The target is a type II toxin-antitoxin system YafQ family toxin from Agrilactobacillus fermenti.

Target sequence: MIIKRANSFKRQYKKLKKSGYNMTLLDQAIAAVYYNDRPILKKLKDHPLRGKFNGDRELHIQGDWLLRYNIDADRLTLLLLATGTHRNVLGIE

Starting nanobody, numbered sequentially along the chain: QVQLVESGGSLVQPGGSLRLSCAASGRTDSINIMGWFRQAPGKEREFVAAIFTFSDTTNYADSAKGRFTLSRDNTKNTVYLQMNSLKPDDTAVYYCAADRGLRLSRNPGPYDYWGQGTQVTVSS

Modelled complex:
């Protein structure tokens, strides 16, 4: 399965890293998605999104820190879409 | 198909520095881990350092930590191993390796792609 990163994810990742977040936690969450590690995904409250983000999924890395992603099964692609606060990931005030 | 090409190996005095490069070409979008192993004569390949290509998170062997720095140029699919404070024990052939998985291995077996190796010799 190929991993692709949206421009928003790349920007948000860099901001979190500069802010001193533990980026190992994000890497572990991405690996759990990639390998479909159901026990870990359940712990991270992985779930589908609706509405504006229908077809996307999100999980909770730690506290207010989210990952939004999409799996395109036809192209065997994991698309990393956004990471950061609920506001940054979902655009919700 | 992925090809890995190392460069930068040389003869250097103890305490010296070298920068190794590994350029990846071909179907590089499937590569999630790039790293370095080394093999001294009569020894098994040993892990040196690796980086996740999607996050730039690095992992180092104990023998490398504090002296070696692994970095990546996203625009060129190239990783660099900056080696400082080199010791005779660092003498080895250094191999670039790449893996399509997301679980970093310190064992050479899981890595499907390897470079030809570049010789580093630390001697007076």

Every structure and binding effect described here is computed, and none has been measured.

## Round 1: F54R and L102A

Problem: The starting binder cannot be placed reliably on the target, so its Phe54 (CDR2) and Leu102 (CDR3) have no known partners. Claim: the F54R/L102A variant is a better binder. Agree or disagree?

Solution: Disagree; it is predicted to bind worse, and its placement is also uncertain. Losing two large hydrophobic side chains may be the cost. The starting design remains the reference, the best design so far.

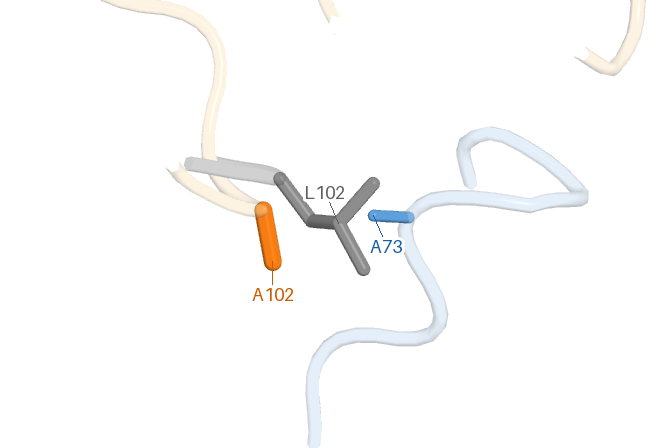
L102A near target Ala73, with the old binder laid onto the new pose; old side chains are gray, new ones orange and target residues blue. In every panel, a dashed line is a polar contact in that particular model; only those that persist from model to model count as bonds in the text.

## Round 2: N32Y and L102N

Problem: Neither Asn32 in the binder's CDR1 nor Leu102 has dependable contacts. What's the likely effect of N32Y with L102N?

Solution: Likely a loss in binding, again without a trustworthy pose. Both rounds take away Leu102, hinting that hydrophobic bulk is useful there, though each also changes another position.

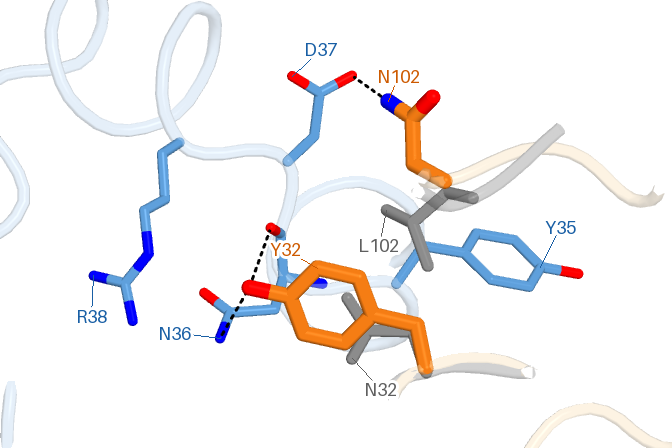
L102N and N32Y with target Tyr35, Asn36, Asp37 and Arg38, the old binder laid onto the new pose.

## Round 3: F52L and G101R

Problem: The binder's Phe52 (CDR2) and Gly101 (CDR3) likewise have no established partners. With F52L and G101R, would the complex be more or less stable?

Solution: About equally stable, by prediction. With neither design reliably docked, this says little about either position, and the reference stands.

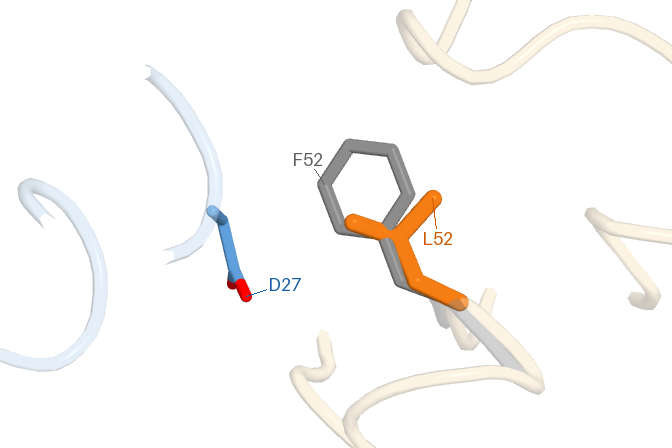
F52L beside target Asp27.

## Round 4: I33V and F52Y

Problem: I33V shortens a CDR1 side chain and F52Y adds a hydroxyl to a CDR2 ring, both at positions without known contacts. Is this a gain-of-affinity pair?

Solution: Yes, predicted affinity improves, and the binder now has a credible pose. Its Tyr52 rests against target Asp27, while Val33 makes no consistent contact. Tyrosine's polar edge may suit an acidic neighbour better than phenylalanine does, or valine may help seat CDR1. Both substitutions enter the reference.

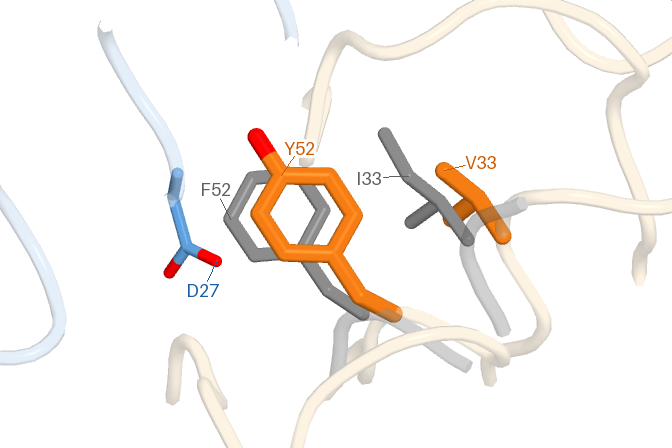
F52Y and I33V, with target Asp27.

## Round 5: S30A and F54V

Problem: Binder Ser30, in CDR1, grazes target Ile2, and Phe54 lies against target Ile3 and Ile30. In which direction do S30A and F54V push binding?

Solution: Steeply downward in the prediction, and the pose becomes unreliable. Valine is hydrophobic but may be too short to cover the isoleucines. That seems a likelier cause than losing serine's faint contact.

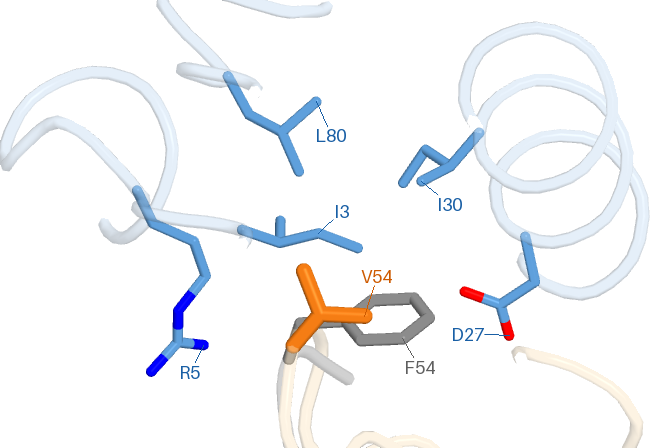
F54V among target Ile3, Arg5, Asp27, Ile30 and Leu80.

## Round 6: S55T and D56L

Problem: In CDR2, Ser55 touches target Tyr13 and hydrogen-bonds to Asp27. Binder Asp56 lies against target Tyr13 and Lys17, with a backbone hydrogen bond to the first and a salt bridge to the second. What happens to binding with S55T and D56L?

Solution: Binding probably deteriorates, and no clear pose remains. Leucine cannot form the salt bridge, and threonine's extra methyl may crowd its site.

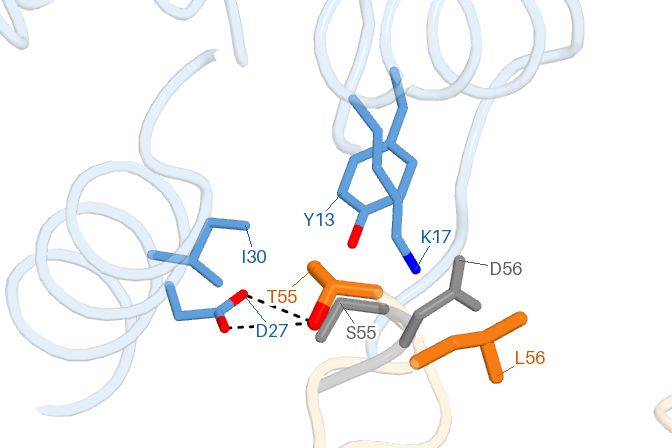
S55T and D56L with target Tyr13, Lys17, Asp27 and Ile30.

## Round 7: D29L and S55T

Problem: Binder Asp29, in CDR1, leans on target Ile2, while Ser55 meets target Tyr13 and Asp27. Claim: the D29L/S55T variant binds better than the reference. Agree or disagree?

Solution: Disagree; predicted binding is weaker and the docking uncertain. Leucine ought to suit an isoleucine neighbour, so suspicion falls on S55T, shared with round 6. Keeping a hydroxyl may not be enough if the side chain branches.

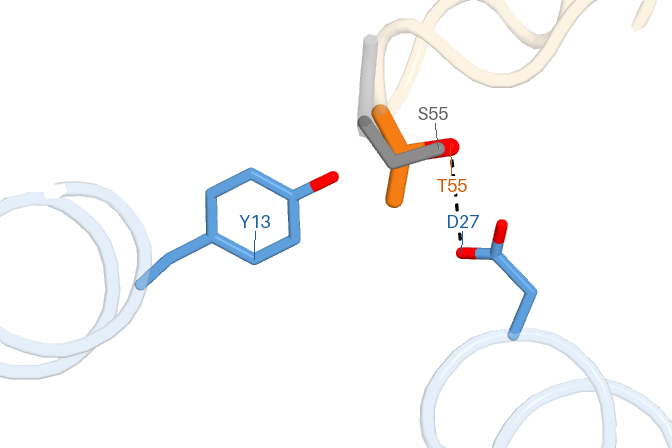
S55T with target Tyr13 and Asp27.

## Round 8: N32W and S55M

Problem: Binder Asn32 brushes target Met1, Ile3 and Tyr34, and Ser55 holds its hydrogen bond to target Asp27. What's the likely effect of N32W with S55M?

Solution: Likely a large loss in binding, with no dependable pose. Methionine gives up serine's hydroxyl, and both larger side chains may struggle to fit.

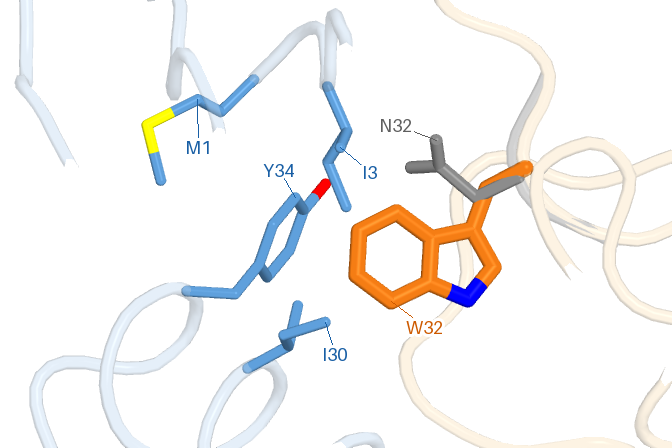
N32W near target Met1, Ile3, Ile30 and Tyr34, the variant laid onto the earlier design's pose.

## Round 9: D29Y and T57G

Problem: Binder Asp29 contacts target Ile2, and Thr57, in CDR2, hydrogen-bonds to target Asp27. With D29Y and T57G, would the complex be more or less stable?

Solution: More stable, according to the model. Tyr29 keeps the contact with Ile2, while Gly57 loses the hydrogen bond and only skims target Tyr13 and Asp27. The contacts do not readily explain the gain. Tyrosine may cover Ile2 better, or glycine may let CDR2 relax. This variant becomes the reference.

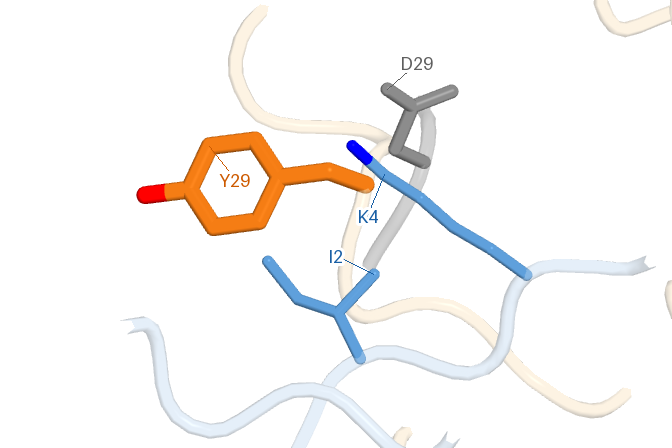
D29Y with target Ile2 and Lys4.

## Round 10: Y29D and L102Y

Problem: Binder Tyr29 sits against target Ile2. Leu102 nestles among target Ile3, Ala31, Tyr34 and Tyr35, with a backbone hydrogen bond to Tyr35. Are Y29D and L102Y a gain-of-affinity pair?

Solution: Yes, predicted affinity improves greatly. Tyr102 keeps the backbone bond, lies against target Ile3, Asp27, Ile30, Ala31 and Tyr34, and adds a hydrogen bond to Asp27. The restored Asp29 only grazes Ile3.

CDR2 adjusts too. Binder Phe54 leaves target Ile3 and Ile30 and gains Arg5, Phe9 and Lys10, while Asp56 loses its backbone bond to target Tyr13. L102Y is the plausible driver, offering a ring to a hydrophobic patch and a hydroxyl to the neighbouring acid, but it is not tested alone. Both substitutions are carried forward.

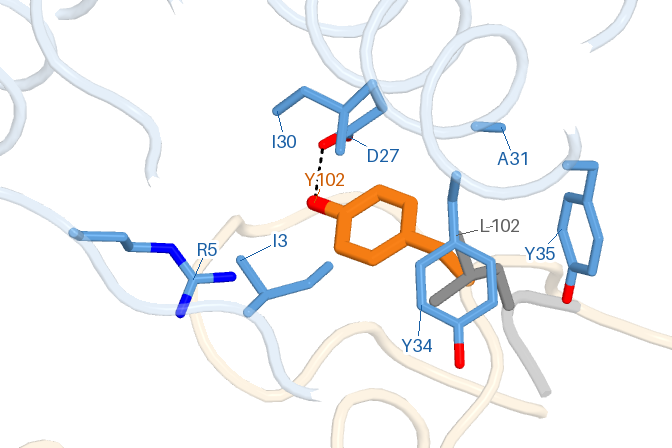
L102Y among target Ile3, Arg5, Asp27, Ile30, Ala31, Tyr34 and Tyr35.

## Round 11: D29F and F54H

Problem: Binder Asp29 is marginally in touch with target Ile3, whereas Phe54 fits against target Arg5, Phe9, Lys10 and Tyr13. In which direction do D29F and F54H push binding?

Solution: Sharply downward, the model says, and the placement turns doubtful. Position 29 has already tolerated a ring, which points toward F54H. Histidine is smaller and more polar than phenylalanine, probably a poorer match for this aromatic and basic site.

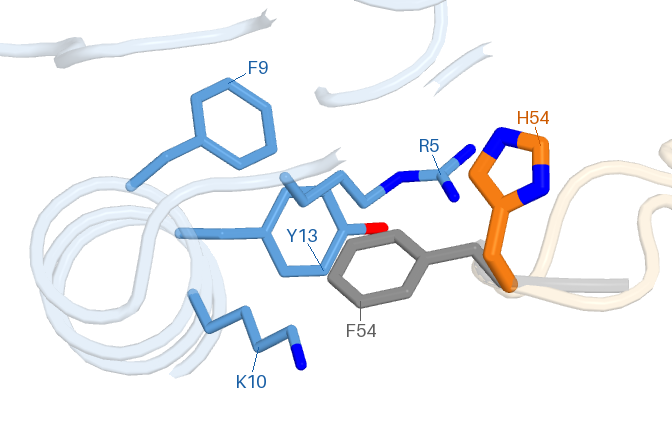
F54H with target Arg5, Phe9, Lys10 and Tyr13, the variant laid onto the earlier design's pose.

## Round 12: F54M and G101E

Problem: Binder Phe54 occupies that same site, and Gly101 lightly touches target Tyr34 and Tyr35. What happens to binding with F54M and G101E?

Solution: Binding probably deteriorates a great deal. Met54 contacts target Ile3 and Arg5 but not Phe9, Lys10 or Tyr13. Glu101 hydrogen-bonds to both Tyr34 and Tyr35, and binder Ser55 gains a backbone bond to Tyr13.

However, binder Asn32 leaves Ile3, and Arg100 and Tyr102 lose their backbone bonds to target Tyr34 and Tyr35, respectively. The new hydrogen bonds apparently cannot repay these losses.

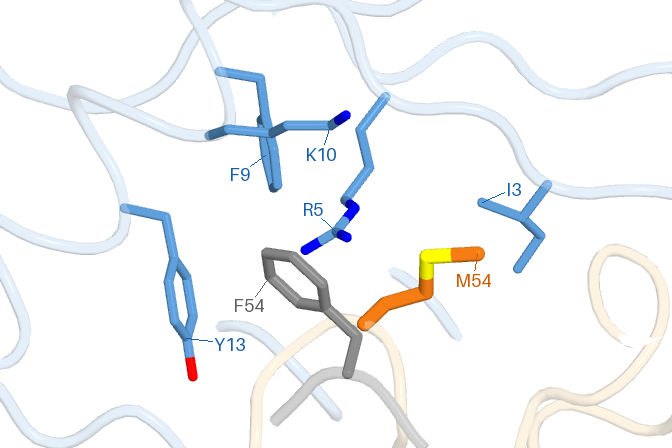
F54M with target Ile3, Arg5, Phe9, Lys10 and Tyr13.

## Round 13: F54M and G101S

Problem: The reference still has Phe54 by target Phe9 and Tyr13, and Gly101 skirting Tyr34 and Tyr35. Claim: the F54M/G101S variant is a better binder. Agree or disagree?

Solution: Disagree; it is predicted to bind far worse. Ser101 touches as lightly as glycine, and the CDR3 backbone bonds survive. Met54 again contacts only target Ile3 and Arg5. New backbone bonds, from Met54 to Arg5 and Ser55 to Tyr13, do not rescue it. This strengthens the inference that position 54 needs its phenyl ring.

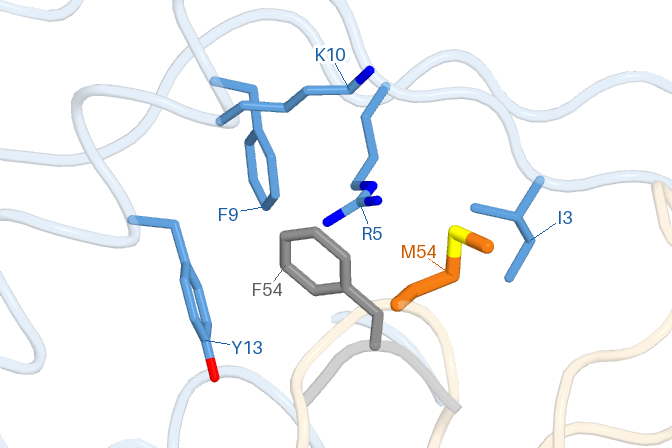
F54M with target Ile3, Arg5, Phe9, Lys10 and Tyr13.

## Round 14: Y52H and F54M

Problem: Binder Tyr52 rests on target Asp27, and Phe54 on target Arg5, Phe9, Lys10 and Tyr13. What's the likely effect of Y52H with F54M?

Solution: Likely a heavy loss, with no reliable docking. F54M appears in the previous two setbacks as well, so histidine's own effect at position 52 is unclear.

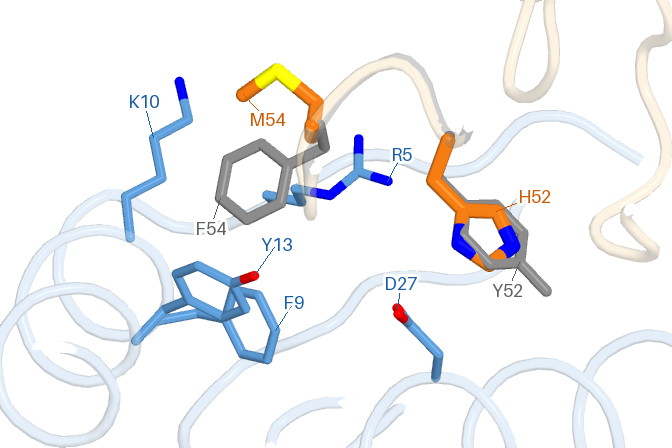
F54M and Y52H with target Arg5, Phe9, Lys10, Tyr13 and Asp27, the variant laid onto the earlier design's pose.

## Round 15: G101K and R103T

Problem: In CDR3, Gly101 brushes target Tyr34 and Tyr35, and Arg103 lies along Tyr35. With G101K and R103T, would the complex be more or less stable?

Solution: Much less stable in the prediction, with an uncertain pose. Threonine lacks arginine's reach and flat, charged end, which suit an aromatic ring. Lysine may also crowd the loop.

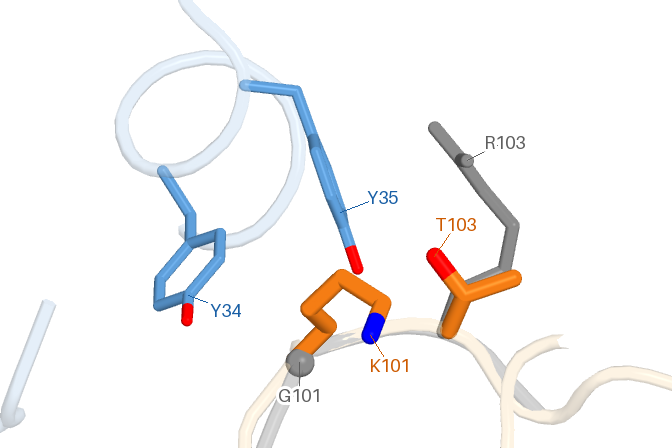
R103T and G101K with target Tyr34 and Tyr35, the variant laid onto the earlier design's pose.

## Round 16: R100W and R103M

Problem: Binder Arg100, in CDR3, makes a backbone hydrogen bond to target Tyr34, and Arg103 contacts Tyr35. Are R100W and R103M a gain-of-affinity pair?

Solution: No, predicted affinity falls sharply and the pose is unresolved. Tryptophan could in principle keep a backbone bond, so altered loop shape or the loss of positive charge may be responsible.

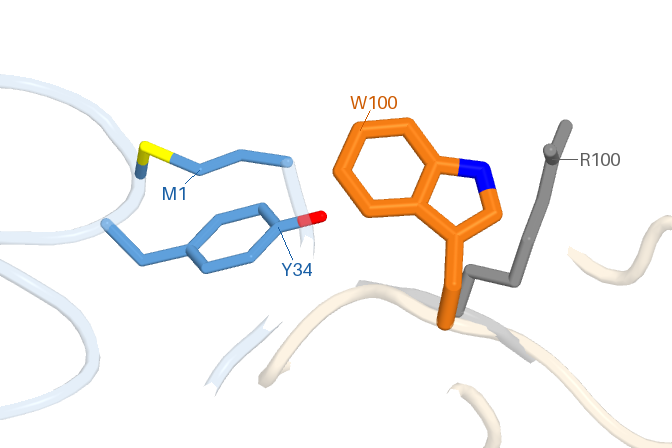
R100W with target Met1 and Tyr34, the variant laid onto the earlier design's pose.

## Round 17: Y102S and R103T

Problem: Binder Tyr102 spans target Ile3, Ile30, Ala31 and Tyr34 and hydrogen-bonds to Asp27 and Tyr35, with Arg103 also against Tyr35. In which direction do Y102S and R103T push binding?

Solution: Far downward by prediction, leaving no convincing pose. Serine has a hydroxyl but probably can neither fill the patch nor reach Asp27. R103T may add to the damage.

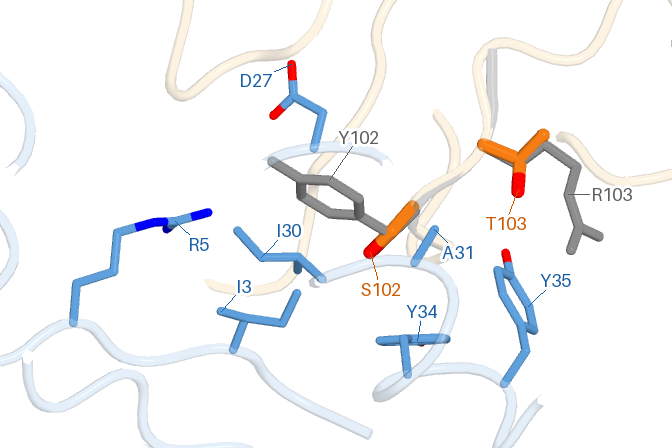
Y102S and R103T with target Ile3, Arg5, Asp27, Ile30, Ala31, Tyr34 and Tyr35, the variant laid onto the earlier design's pose.

## Round 18: S55W and G101F

Problem: Binder Ser55 sits by target Tyr13 and bonds to Asp27, while Gly101 just reaches target Tyr34 and Tyr35. What happens to binding with S55W and G101F?

Solution: Binding probably deteriorates severely, and the binder cannot be placed with confidence. Each substitution puts a large ring where a tiny residue sat, so crowding is plausible at either site.

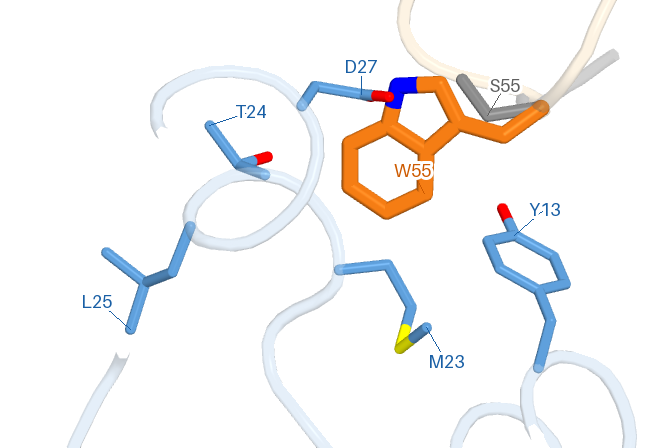
S55W with target Tyr13, Met23, Thr24, Leu25 and Asp27, the variant laid onto the earlier design's pose.

## Round 19: G57V and G101Y

Problem: Binder Gly57 has only slight contact with target Asp27, as Gly101 does with Tyr34 and Tyr35. Claim: the G57V/G101Y variant binds better than the reference. Agree or disagree?

Solution: Disagree; it is expected to bind far worse, and its pose is unreliable. Light contact need not mean spare room, and either glycine may allow a backbone shape that its loop needs.

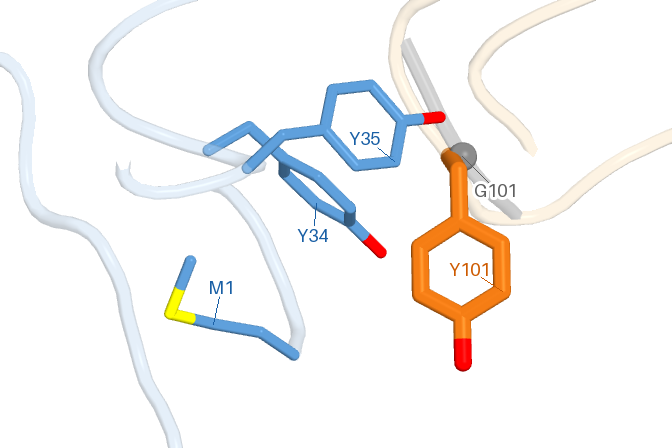
G101Y with target Met1, Tyr34 and Tyr35, the variant laid onto the earlier design's pose.

## What this target wants

The best design comes from round 10 and differs from the start by I33V, F52Y, T57G and L102Y. It is predicted to bind far better than the starting nanobody, with a confidently modelled interface.

Final sequence: QVQLVESGGSLVQPGGSLRLSCAASGRTDSINVMGWFRQAPGKEREFVAAIYTFSDGTNYADSAKGRFTLSRDNTKNTVYLQMNSLKPDDTAVYYCAADRGYRLSRNPGPYDYWGQGTQVTVSS

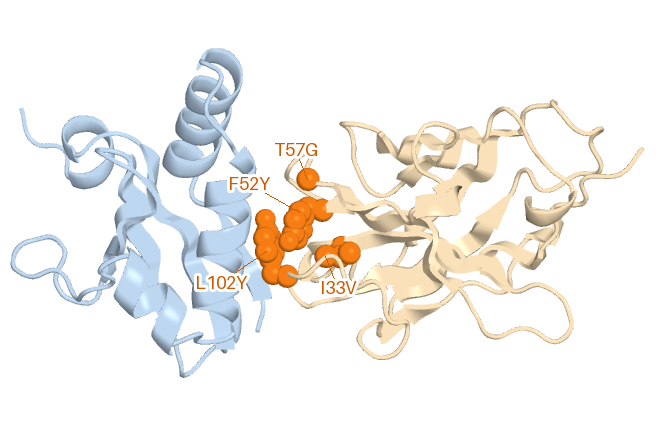
The final complex, with the target in pale blue, the binder in pale orange and side chains that differ from the start as orange spheres.

The predictions favor an interface built on two aromatic binder residues. Tyr102 covers the target's Ile3, Ile30, Ala31 and Tyr34 and hydrogen-bonds to Asp27. Phe54 fits against the target's Arg5, Phe9, Lys10 and Tyr13.

Around them, the predictions favor polar support. Binder Tyr52 and a small, hydrogen-bonding Ser55 meet target Asp27, and an acidic Asp56 pairs with target Lys17. Binder Asn32 rests on target Ile3 and Arg103 on Tyr35, while backbone bonds tie Arg100 and Tyr102 to target Tyr34 and Tyr35.

They argue against replacing the phenyl ring at binder position 54, shrinking 102, enlarging 55, removing the charges at 56, 100 and 103, or adding side chains to Gly57 and Gly101 in the final design. Because every substitution was tried as part of a pair, these preferences are inferences, strongest where different pairings agree.